Antibody Fv mutants against the molybdopterin synthase sulfur carrier subunit

The binder, an antibody Fv made of a VH and a VL domain, covers a surface of the target formed mostly by loops, with short stretches of strand and helix at its edges. Much of this surface is oily, lined with leucine, methionine, valine and proline. Lysines and asparagines interrupt it, adding positive charge and hydrogen-bonding groups. The target is the molybdopterin synthase sulfur carrier subunit from a Gammaproteobacteria bacterium, a small protein that supplies sulfur for making molybdopterin. Every structure and binding effect described here is a computed prediction, and none has been measured.

Target sequence: MIKVRYIGMLSTNLEQDEEEVEWNEALSDVAALIDTICEGRAEVWSQSLHQKNLLISVNNSMVKANQLLSDGDEVMLLPPMSGG
Starting Fv, VH then VL: VH: QVQLVQSGGEVKKPGASVKVSCKASGYIFEYDGISWVRQAPGQGLEWMGWIFPFYGDTNYEQKFQGRVTMTTDTSTGTAYMELRSLTSDDTAVYYCARGVLSPPGEEEEDGLDVWGQGTTVTVSS VL: DIQLTQSPDSLAVSLGERATINCKSSQSLLSSYDGKNYLAWYQQKPGQPPKLLIYWASTRASGVPDRFSGSGSGTDFTLTISSLQAEDVAVYYCQQDLNFPLTFGGGTKVDIK

Folding the sequences together gives this model.
Amino acid sequence: MIKVRYIGMLSTNLEQDEEEVEWNEALSDVAALIDTICEGRAEVWSQSLHQKNLLISVNNSMVKANQLLSDGDEVMLLPPMSGG
Amino acid sequence: QVQLVQSGGEVKKPGASVKVSCKASGYIFEYDGISWVRQAPGQGLEWMGWIFPFYGDTNYEQKFQGRVTMTTDTSTGTAYMELRSLTSDDTAVYYCARGVLSPPGEEEEDGLDVWGQGTTVTVSS
Amino acid sequence: DIQLTQSPDSLAVSLGERATINCKSSQSLLSSYDGKNYLAWYQQKPGQPPKLLIYWASTRASGVPDRFSGSGSGTDFTLTISSLQAEDVAVYYCQQDLNFPLTFGGGTKVDIK
């Protein structure tokens, strides 16, 4: 399982603060995980998780979207900090 | 304007530690990552690691894992890099640089767009 | 880790002529997430910090003269200075930021012939 946490306004807009996603080798990186999460859900999911400069942490380290994933990883998705 | 101003040069003996500061101004410090990059005399650029000030999250290059600690003080807008157990191989200019996980804005940008002036660390017996 | 190899190590180019610098990556720098190539170019003059010239392989950073251009995709990238000026004498570095650890090429020294 991959544990996913939604931080700040992401949690508010998605009306959910965390979930678990079943691990498989098709979940090779964070980009694939985001696509999986958004599949079949309301448009707010894709709008929120495909926004520019989404911040990503894997196992408490900030990473880029091509970060490889392993079974048991913990992913935090954070909204961009600027703008306003 | 956006600036990164580093602490002054230091002379250290082998086995000592050094802590270099990098004061940011002209932007919201918490919203952009800081890399530390060093350059030995006559050599190329070597990335040491990165810190994201808002969360304090770090990513260190493997060769420095266990010897380096990167921190920030968001109240002063200052990043710090501490390198322990110095050897003569650590003699270099140490730079801080802003970027990578760039903040969202009207225009997309990437790369290390603002650099500090550099801090010379000399390790000699 | 992604290794970057620059060529040549140095070159001398007559004032006003074209300078061409190559960077080869051990892995593709094309992101599956957004379709961009995560390669940057920096200029470093003696005694100065590096300065960002190009990001995403071909996008000029703010304030960079248009004689500097980047091209390439995947593993092979080029920095071109279309009409070399005296102030362009420097060492040039490519750098990838597709994945941590960030890595730099070995540098290319450009001189006036």
């Amino acid at each position: 399982m991959i544990k996913v946490r939604y931080i700040g306004m992401l949690s508010t807009n998605l009306e959910q603060d965390e979930e678990e996603v079943e691990w498989n080798e098709a979940l090779s990186d964070v980009a694939a995980l985001i696509d999986t999460i958004c599949e079949g859900r309301a448009e707010v999911w894709s709008q929120s998780l495909h926004q520019k400069n989404l911040l990503i942490s894997v196992n408490n380290s900030m990473v880029k979207a091509n970060q490889l994933l392993s079974d048991g990883d913990e992913v935090m998705l954070l909204p961009p900090m600027s703008g306003g | 304007q956006v600036q990164l101003v580093q602490s002054g040069g230091e002379v250290k003996k082998p086995g000592a530690s050094v802590k270099v500061s990098c004061k940011a101004s002209g932007y919201i410090f918490e919203y952009d990552g800081i890399s530390w990059v060093r350059q030995a005399p006559g050599q190329g650029l070597e990335w040491m690691g990165w810190i994201f000030p808002f969360y304090g999250d770090t990513n260190y290059e493997q060769k420095f894992q266990g010897r380096v600690t990167m921190t920030t003080d968001t109240s002063t807008g200052t990043a710090y890099m501490e390198l322990r157990s110095l050897t003569s191989d650590d003699t270099a200019v140490y730079y801080c640089a802003r970027g990578v996980l760039s903040p969202p804005g009207e225009e997309e940008e990437d790369g290390l767009d603002v650099w500090g002036q550099g801090t010379t660390v000399t390790v000699s017996s | 880790d992604i290794q970057l190899t620059q060529s040549p190590d140095s070159l001398a180019v007559s004032l006003g002529e074209r300078a061409t610098i190559n960077c080869k990556s051990s892995q593709s720098l094309l992101s599956s997430y957004d379709g961009k190539n995560y390669l940057a170019w920096y200029q470093q003059k003696p005694g100065q910090p590096p300065k960002l010239l190009i990001y995403w392989a071909s996008t000029r950073a703010s304030g960079v003269p248009d004689r500097f251009s980047g091209s390439g995709s995947g593993t092979d990238f080029t920095l071109t200075i279309s009409s070399l000026q005296a102030e362009d004498v420097a060492v040039y570095y490519c750098q990838q930021d597709l994945n941590f650890p960030l890595t730099f090429g070995g540098g290319t020294k450009v001189d006036i012939k």

Residues are numbered sequentially along each chain, not by an antibody scheme. In the starting model, VH covers the oily part of the site. Phe52 and Leu101 lie against target Leu55, Trp50 and Asp57 against Met62, Phe54 against Met81, and Tyr55 against Leu78. Tyr31 hydrogen-bonds to the backbone of Met81, and Glu108 forms a salt bridge with Lys52. On the VL side, Ser31 and Ser32 hydrogen-bond to target Asn66, Tyr33 sits against Ala31 and Ala65, and Phe100 covers Val63. This design is the first reference, and each mutant is compared with the best design at that point.

The first mutant carries two changes in the second VH loop, Phe54 to Leu and Asp57 to Arg. Together they are predicted to improve binding by a large margin, and the mutant becomes the reference. Leu54 keeps the contact with target Met81, while Arg57 touches both Met62 and Met76, where Asp57 met only Met62. Nearby, VH Tyr55 gains contact with Leu55 and a hydrogen bond to the backbone of Pro79, and the backbones of VH Thr58 and target Met62 pair. A likely reason is that the longer arginine covers more of the methionine surface than the short aspartate, though the two changes are not separated.

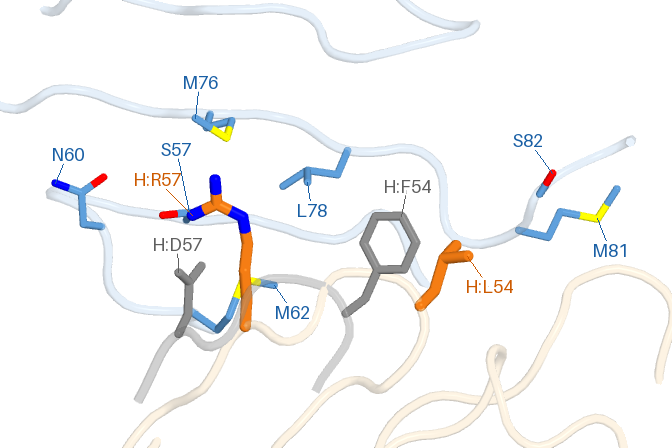
VH Phe54 to Leu and Asp57 to Arg, with the old side chains in gray, the new ones in orange and target residues including Met62, Met76 and Met81 in blue. Throughout, dashed lines are the polar contacts of just the one model drawn; the text counts only contacts that most of the models share.

The next mutant combines VH Glu107 to Pro with VL Phe100 to Trp. It is predicted to weaken binding, so the reference stays. VH residue 107 has no lasting target contact before or after. VL Phe100 lies across target Met62, Val63 and Lys64, whereas Trp100 keeps only the last two. VH also loses the Arg57 contact with Met76, the Thr58 backbone pairing and a Val100 contact with Lys64, despite new contacts to Lys52 and Ile34 elsewhere. The bulkier tryptophan may fit this patch less well than phenylalanine, but the proline could share the blame.

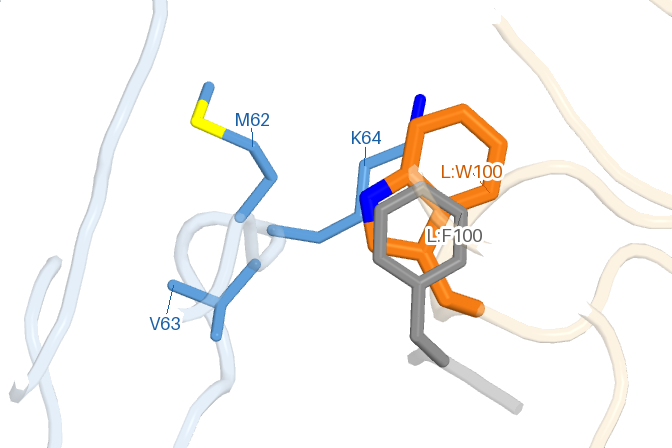
VL Phe100 to Trp, shown with target Met62, Val63 and Lys64.

Two aromatic residues of VH change next, Phe52 to Tyr and Tyr55 to Phe. A large loss is the outcome: the pair is predicted to impair binding severely, and the reference is kept. Tyr52 still rests on target Leu55, as Phe52 did. Phe55 also keeps Leu55 but gives up Leu78 and the hydrogen bond to the backbone of Pro79. Phenylalanine has no hydroxyl with which to make that bond, a plausible part of the loss, although the change at 52 may contribute.

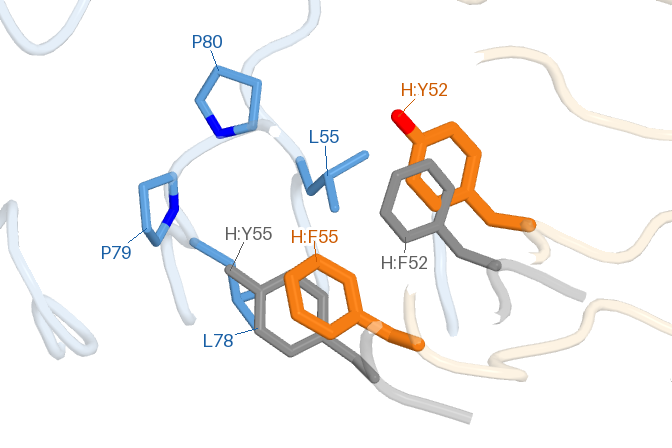
VH Phe52 to Tyr and Tyr55 to Phe, shown with target Leu55, Leu78, Pro79 and Pro80.

Three VH changes come together in the following mutant: Phe52 to His, Arg57 to Pro and Thr58 to Ile. They are predicted to weaken binding greatly, and the reference does not move. The model finds no dependable placement for the mutant, so its new contacts cannot be read. At stake are the contact of Phe52 with target Leu55, the reach of Arg57 over Met62 and Met76, and the backbone pairing of Thr58 with Met62. Proline is much shorter than arginine and cannot span both methionines, which may be one cause among the three.

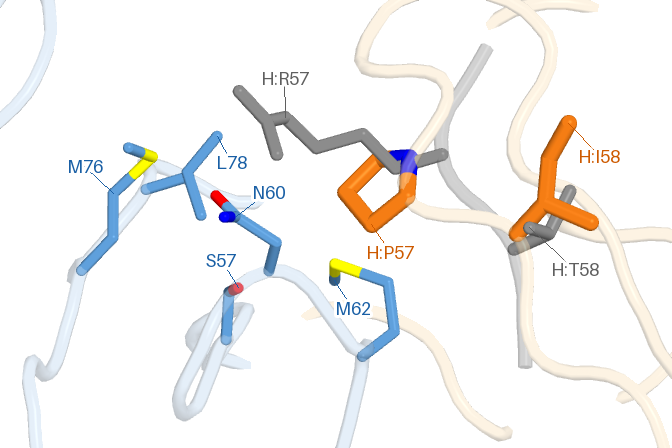
VH Arg57 to Pro and Thr58 to Ile, with the mutant laid onto the earlier design's pose near target Met62 and Met76.

VH Tyr55 to Phe returns in the next mutant, now paired with VL Leu98 to Tyr. Binding is again predicted to be much weaker, and the reference remains in place. In the reference, Tyr55 touches target Leu55 and Leu78 and hydrogen-bonds to the backbone of Pro79, while VL Leu98 lies on Asn66. The mutant's pose is too uncertain to show what replaces these contacts. Loss of the tyrosine hydroxyl is again a reasonable suspect, but the larger, more polar tyrosine at VL 98 is equally open to suspicion.

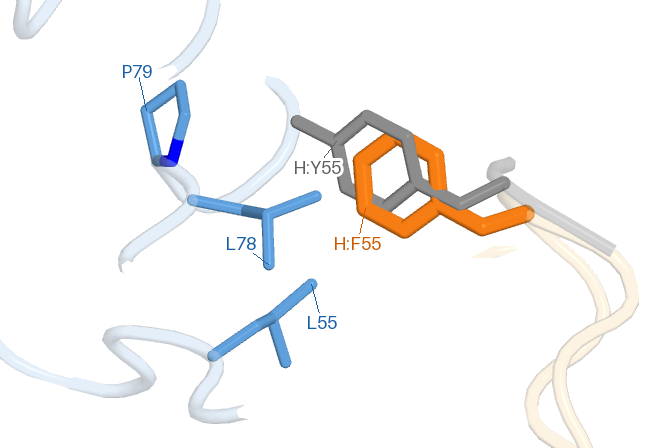
VH Tyr55 to Phe, shown with target Leu55, Leu78 and Pro79.

A single change follows, VL Ser31 to Thr. On its own it is predicted to impair binding by a large margin, so it is not carried forward. Ser31 hydrogen-bonds to target Asn66; Thr31 makes no lasting contact, and neighboring VL Tyr33 lets go of Ala65. Threonine still has a hydroxyl, so the likelier problem is its extra methyl group, which may not fit in this tight spot.

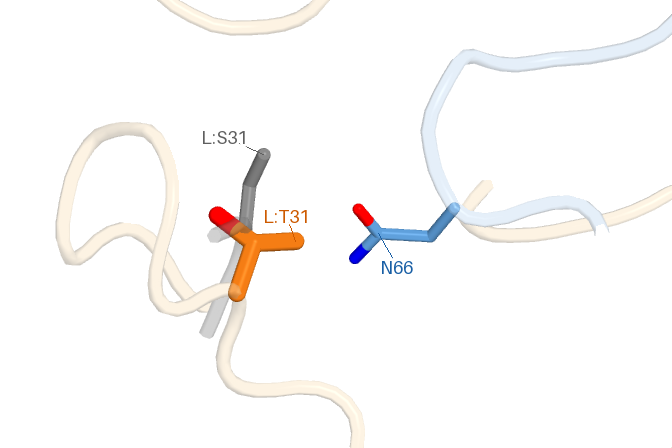
VL Ser31 to Thr, shown with target Asn66.

In the next mutant, VH Tyr55 becomes Leu and VH Asn59 becomes Ser. The pair is predicted to weaken binding greatly, leaving the reference as it was. Tyr55 brings its contacts with target Leu55 and Leu78 and its bond to the Pro79 backbone, and Asn59 hydrogen-bonds to the backbone of Met62. No trustworthy pose emerges for the mutant. Leucine is oily but cannot form a side-chain hydrogen bond, which would leave the Pro79 backbone unsatisfied; the share due to Ser59 is unknown.

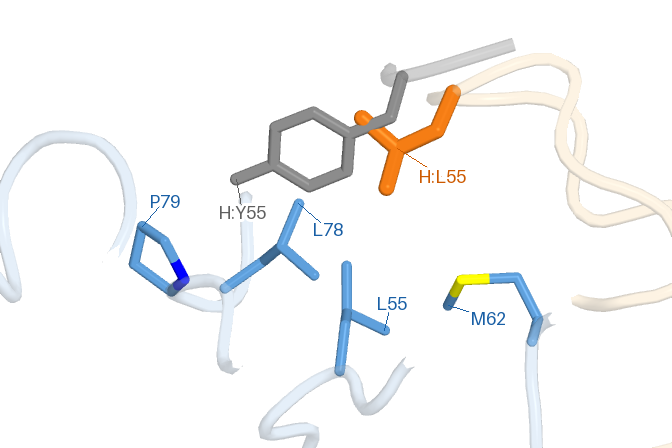
VH Tyr55 to Leu, shown with target Leu55, Met62, Leu78 and Pro79.

Both positions from the first mutant change again, VH Leu54 to Gln and VH Arg57 to His. Binding is predicted to be far weaker than in the reference, which is retained. Gln54 still lies on target Met81, but His57 reaches only Met62, where Arg57 also touched Met76. The backbone pairing between VH Thr58 and Met62 disappears too. A polar glutamine suits an oily methionine less well than leucine does, and histidine is shorter than arginine, so either change could be responsible.

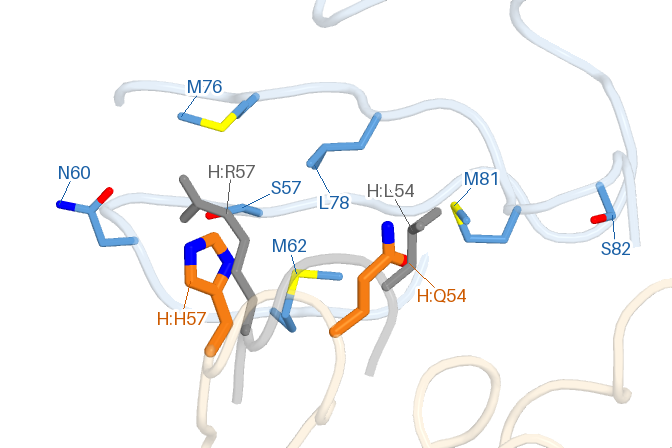
VH Leu54 to Gln and Arg57 to His, shown with target Met62, Met76 and Met81.

The next mutant changes one residue in each chain, VH Ser102 to Asn and VL Ser32 to Pro. It is predicted to impair binding, and the reference holds. The backbone of VH Ser102 hydrogen-bonds to target Asn53, while Asn102 only grazes that residue. VL Ser32 hydrogen-bonds to Asp29 and Asn66, and Pro32 keeps no lasting contact. VH Arg57 also leaves Met76, and VL Tyr33 leaves Ala65. Proline has no side-chain hydroxyl to offer these polar neighbors, a probable part of the loss.

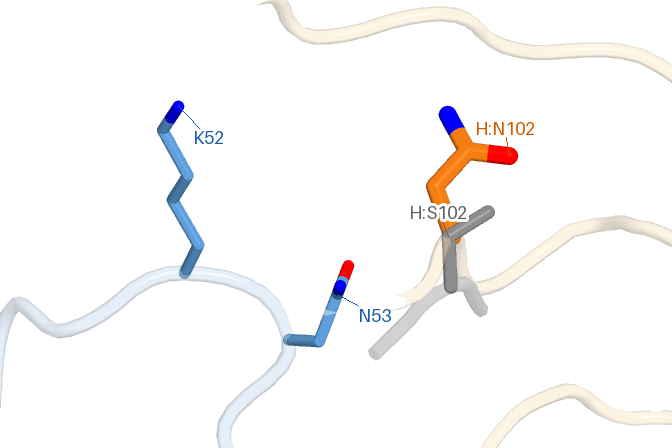
VH Ser102 to Asn, shown with target Lys52 and Asn53.

Two VL aromatics are then replaced by leucine, Tyr33 to Leu and Phe100 to Leu. This mutant is predicted to bind far more weakly, and the reference stays. Tyr33 touches target Ala31 and Ala65 and hydrogen-bonds to the backbone of Leu49, while Phe100 covers Met62, Val63 and Lys64. With leucine at both sites, the model cannot place the binder with confidence. Leucine is oily but lacks both an aromatic ring and a hydroxyl, so it probably cannot replace either residue fully.

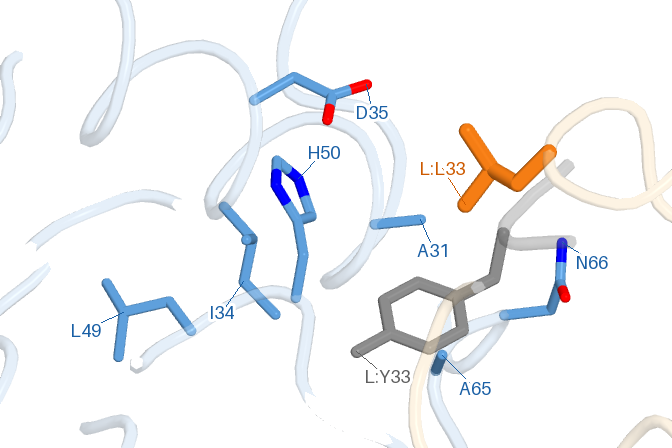
VL Tyr33 to Leu, with the mutant laid onto the earlier design's pose near target Ala31, Leu49 and Ala65.

Larger side chains enter VH next, with Asn59 to Trp and Pro104 to Tyr. The predicted effect is a large weakening of binding, and neither change is kept. Asn59 hydrogen-bonds to the backbone of target Met62, whereas Pro104 merely grazes Lys52. The mutant has no reliable pose. Tryptophan is much bulkier than asparagine and may not fit where that hydrogen bond forms, but the effect of Tyr104 cannot be separated from it.

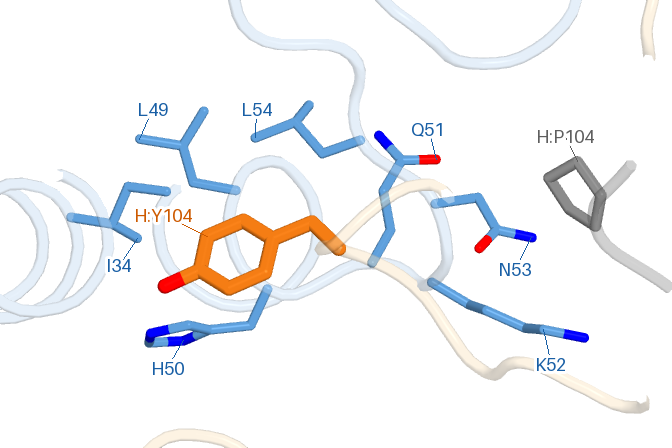
VH Pro104 to Tyr, with the mutant laid onto the earlier design's pose near target Lys52 and Asn53.

VL Tyr33 to Glu and VL Asn99 to Tyr make up the following mutant. It too is predicted to impair binding by a wide margin, and the reference is unchanged. Glu33 only skims target Ala31, giving up Ala65 and the hydrogen bond to the Leu49 backbone. Tyr99 keeps the contact that Asn99 has with Asn66. Around them, VL Ser31 and Leu98 lose Asn66, and VH Val100 loses Lys64. A charged glutamate is a poor match for the alanines that Tyr33 covers, which may explain much of the loss.

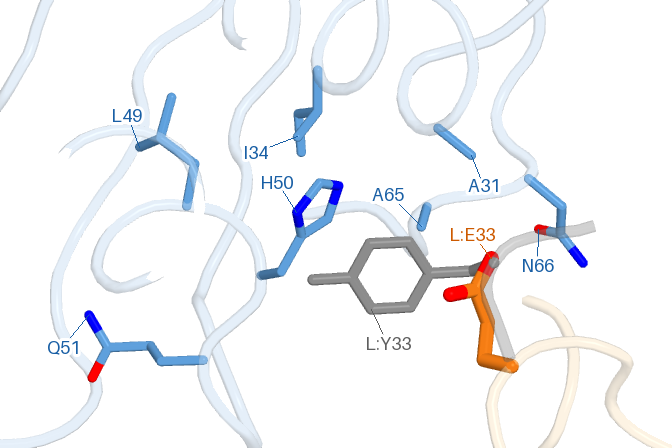
VL Tyr33 to Glu, shown with target Ala31, Leu49 and Ala65.

Position 99 of VL changes alone in the next mutant, from Asn to Leu. It is predicted to strengthen binding, and this design becomes the new reference. Both Asn99 and Leu99 lie against target Asn66, and no other contact is gained or lost. The contacts therefore do not explain the gain, though leucine pays less than asparagine to leave water.

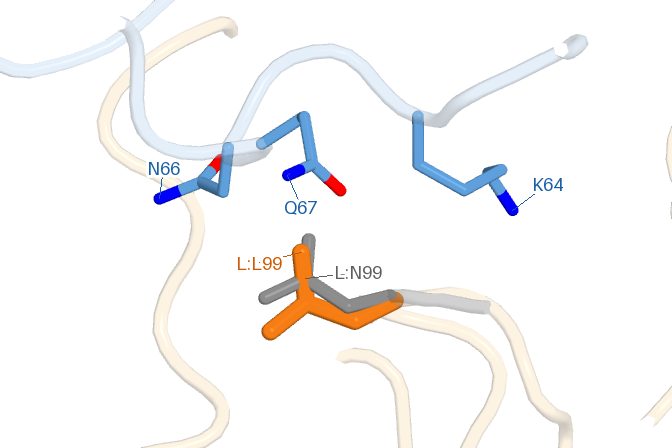
VL Asn99 to Leu, shown with target Lys64, Asn66 and Gln67.

Three oily positions change together next: VH Phe52 to Ile, VL Leu98 to Tyr and VL Phe100 to Ile. The mutant is predicted to bind much more weakly, so the reference with Leu99 is retained. There, VH Phe52 lies on target Leu55, VL Leu98 on Asn66, and VL Phe100 on Met62, Val63 and Lys64. None of the replacements can be placed with confidence. Isoleucine has no aromatic ring and covers less surface than phenylalanine, which may matter at both sites, but the three changes cannot be told apart.

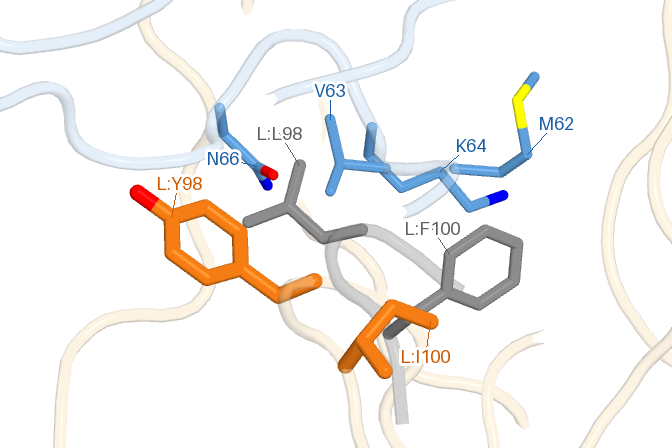
VL Leu98 to Tyr and Phe100 to Ile, shown with target Met62, Val63, Lys64 and Asn66.

The third VH loop takes two changes in the next mutant, Pro103 to Leu and Glu108 to Pro. Together they are predicted to improve binding, and the mutant becomes the reference. Residue 103 has no lasting target contact in either form, and residue 108 stays against target Lys52. Elsewhere, VH Trp50 gains Leu55, VH Phe52 gains Pro80 and VL Tyr33 gains Ile34, while the backbone hydrogen bond from VL Asp97 to Lys64 is lost. The added oily contacts may outweigh that loss, but how the two changes bring them about is not clear.

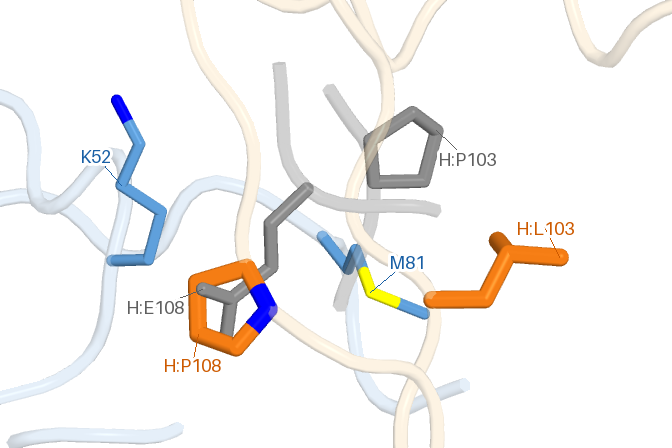
VH Pro103 to Leu and Glu108 to Pro, shown with target Lys52 and Met81.

Three polar or charged residues arrive together in the following mutant: VH Asp32 to Gln, VH Ser102 to Lys and VL Tyr38 to Glu. This combination is predicted to strengthen binding and is carried forward as the reference. Its direct contacts are slight. Gln32 grazes target Asn53, Lys102 grazes Met81 where Ser102 had grazed Lys52 and Asn53, and VL residue 38 has no lasting contact in either form. The backbone of VL Ser32 gains a hydrogen bond to Asn66, while VH Pro108 leaves Lys52. These small shifts do not account for the gain.

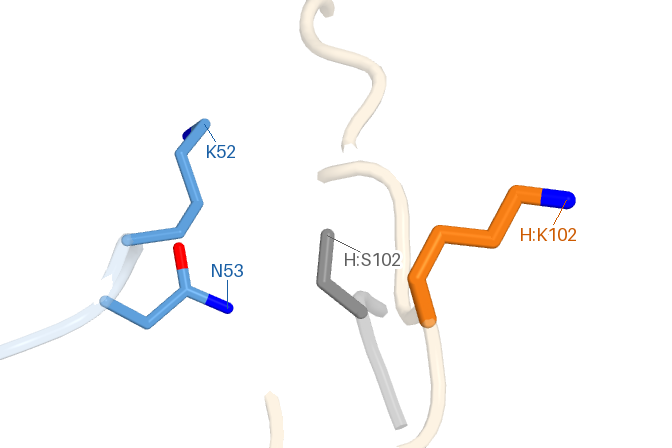
VH Ser102 to Lys, shown with target Lys52 and Asn53.

The next mutant pairs VH Asp110 to Glu with VL Phe100 to Tyr. It is predicted to weaken binding, and the reference stands. Asp110 forms a salt bridge with target Lys52, but Glu110 makes no lasting contact, even though VH Leu103 now reaches Met81. Tyr100 keeps all three contacts of Phe100, with Met62, Val63 and Lys64. Glutamate has the same charge as aspartate but a longer side chain, so length may decide whether the salt bridge forms; the added hydroxyl at VL 100 may also count against the mutant.

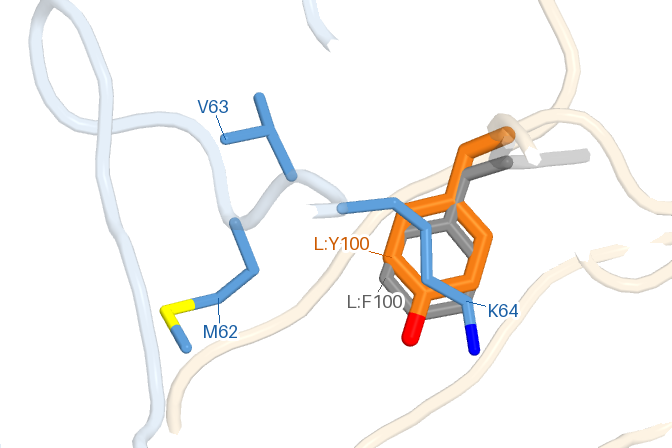
VL Phe100 to Tyr, shown with target Met62, Val63 and Lys64.

The best design overall is therefore the reference carrying Gln32, Leu54, Arg57, Lys102, Leu103 and Pro108 in VH, and Glu38 and Leu99 in VL. It is predicted to bind far better than the starting Fv, and its modelled interface is confident.

Final Fv, VH then VL: VH: QVQLVQSGGEVKKPGASVKVSCKASGYIFEYQGISWVRQAPGQGLEWMGWIFPLYGRTNYEQKFQGRVTMTTDTSTGTAYMELRSLTSDDTAVYYCARGVLKLPGEEPEDGLDVWGQGTTVTVSS VL: DIQLTQSPDSLAVSLGERATINCKSSQSLLSSYDGKNELAWYQQKPGQPPKLLIYWASTRASGVPDRFSGSGSGTDFTLTISSLQAEDVAVYYCQQDLLFPLTFGGGTKVDIK

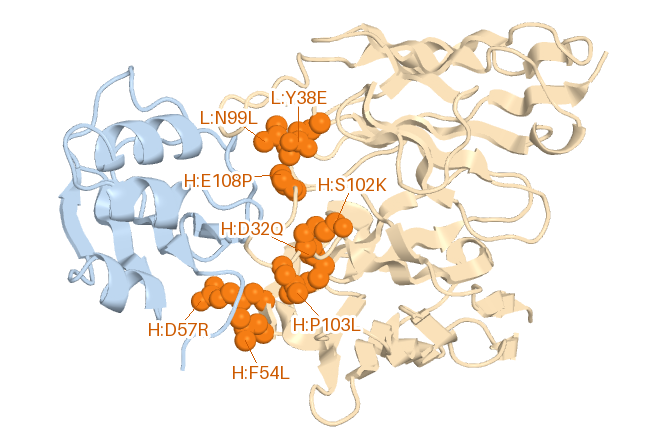
The whole final complex, with the target in pale blue, the binder in pale orange and the side chains that differ from the start as orange spheres.

Taken together, the predictions favor a binder that covers the target's oily surface with well-fitted side chains and meets its polar groups precisely. In VH, they favor Tyr55, which touches target Leu55, Leu78 and Pro79 and hydrogen-bonds to the Pro79 backbone; phenylalanine and leucine both appear only in much weaker mutants, though always with other changes. Phe52, against Leu55 and Pro80, has a similar record with tyrosine, histidine and isoleucine. Leucine at 54 suits Met81, and a long arginine at 57 suits Met62, while histidine and proline at 57 occur only in losing combinations. Asn59 is best left to bond with the Met62 backbone, and Asp110 to pair with Lys52.

In VL, the predictions favor Tyr33 in its pocket of Ala31, Ile34, His50 and Ala65, and phenylalanine at 100 over Met62, Val63 and Lys64. Tryptophan, tyrosine, leucine and isoleucine at 100 all come with losses, but never alone. Near Asn66, the clearest evidence comes from two single changes: a small serine is favored over threonine at 31, and leucine over asparagine at 99. Leu98 is also best kept, since tyrosine there appears only in much weaker combinations. The changes to avoid are extra bulk at VL 31, charge at VL 33 and, more tentatively, the loss of hydrogen-bonding groups at VH 55 and 59. The gains from the changes at VH 32, 102, 103 and 108 and VL 38 belong to their combinations, and no single residue among them can be credited.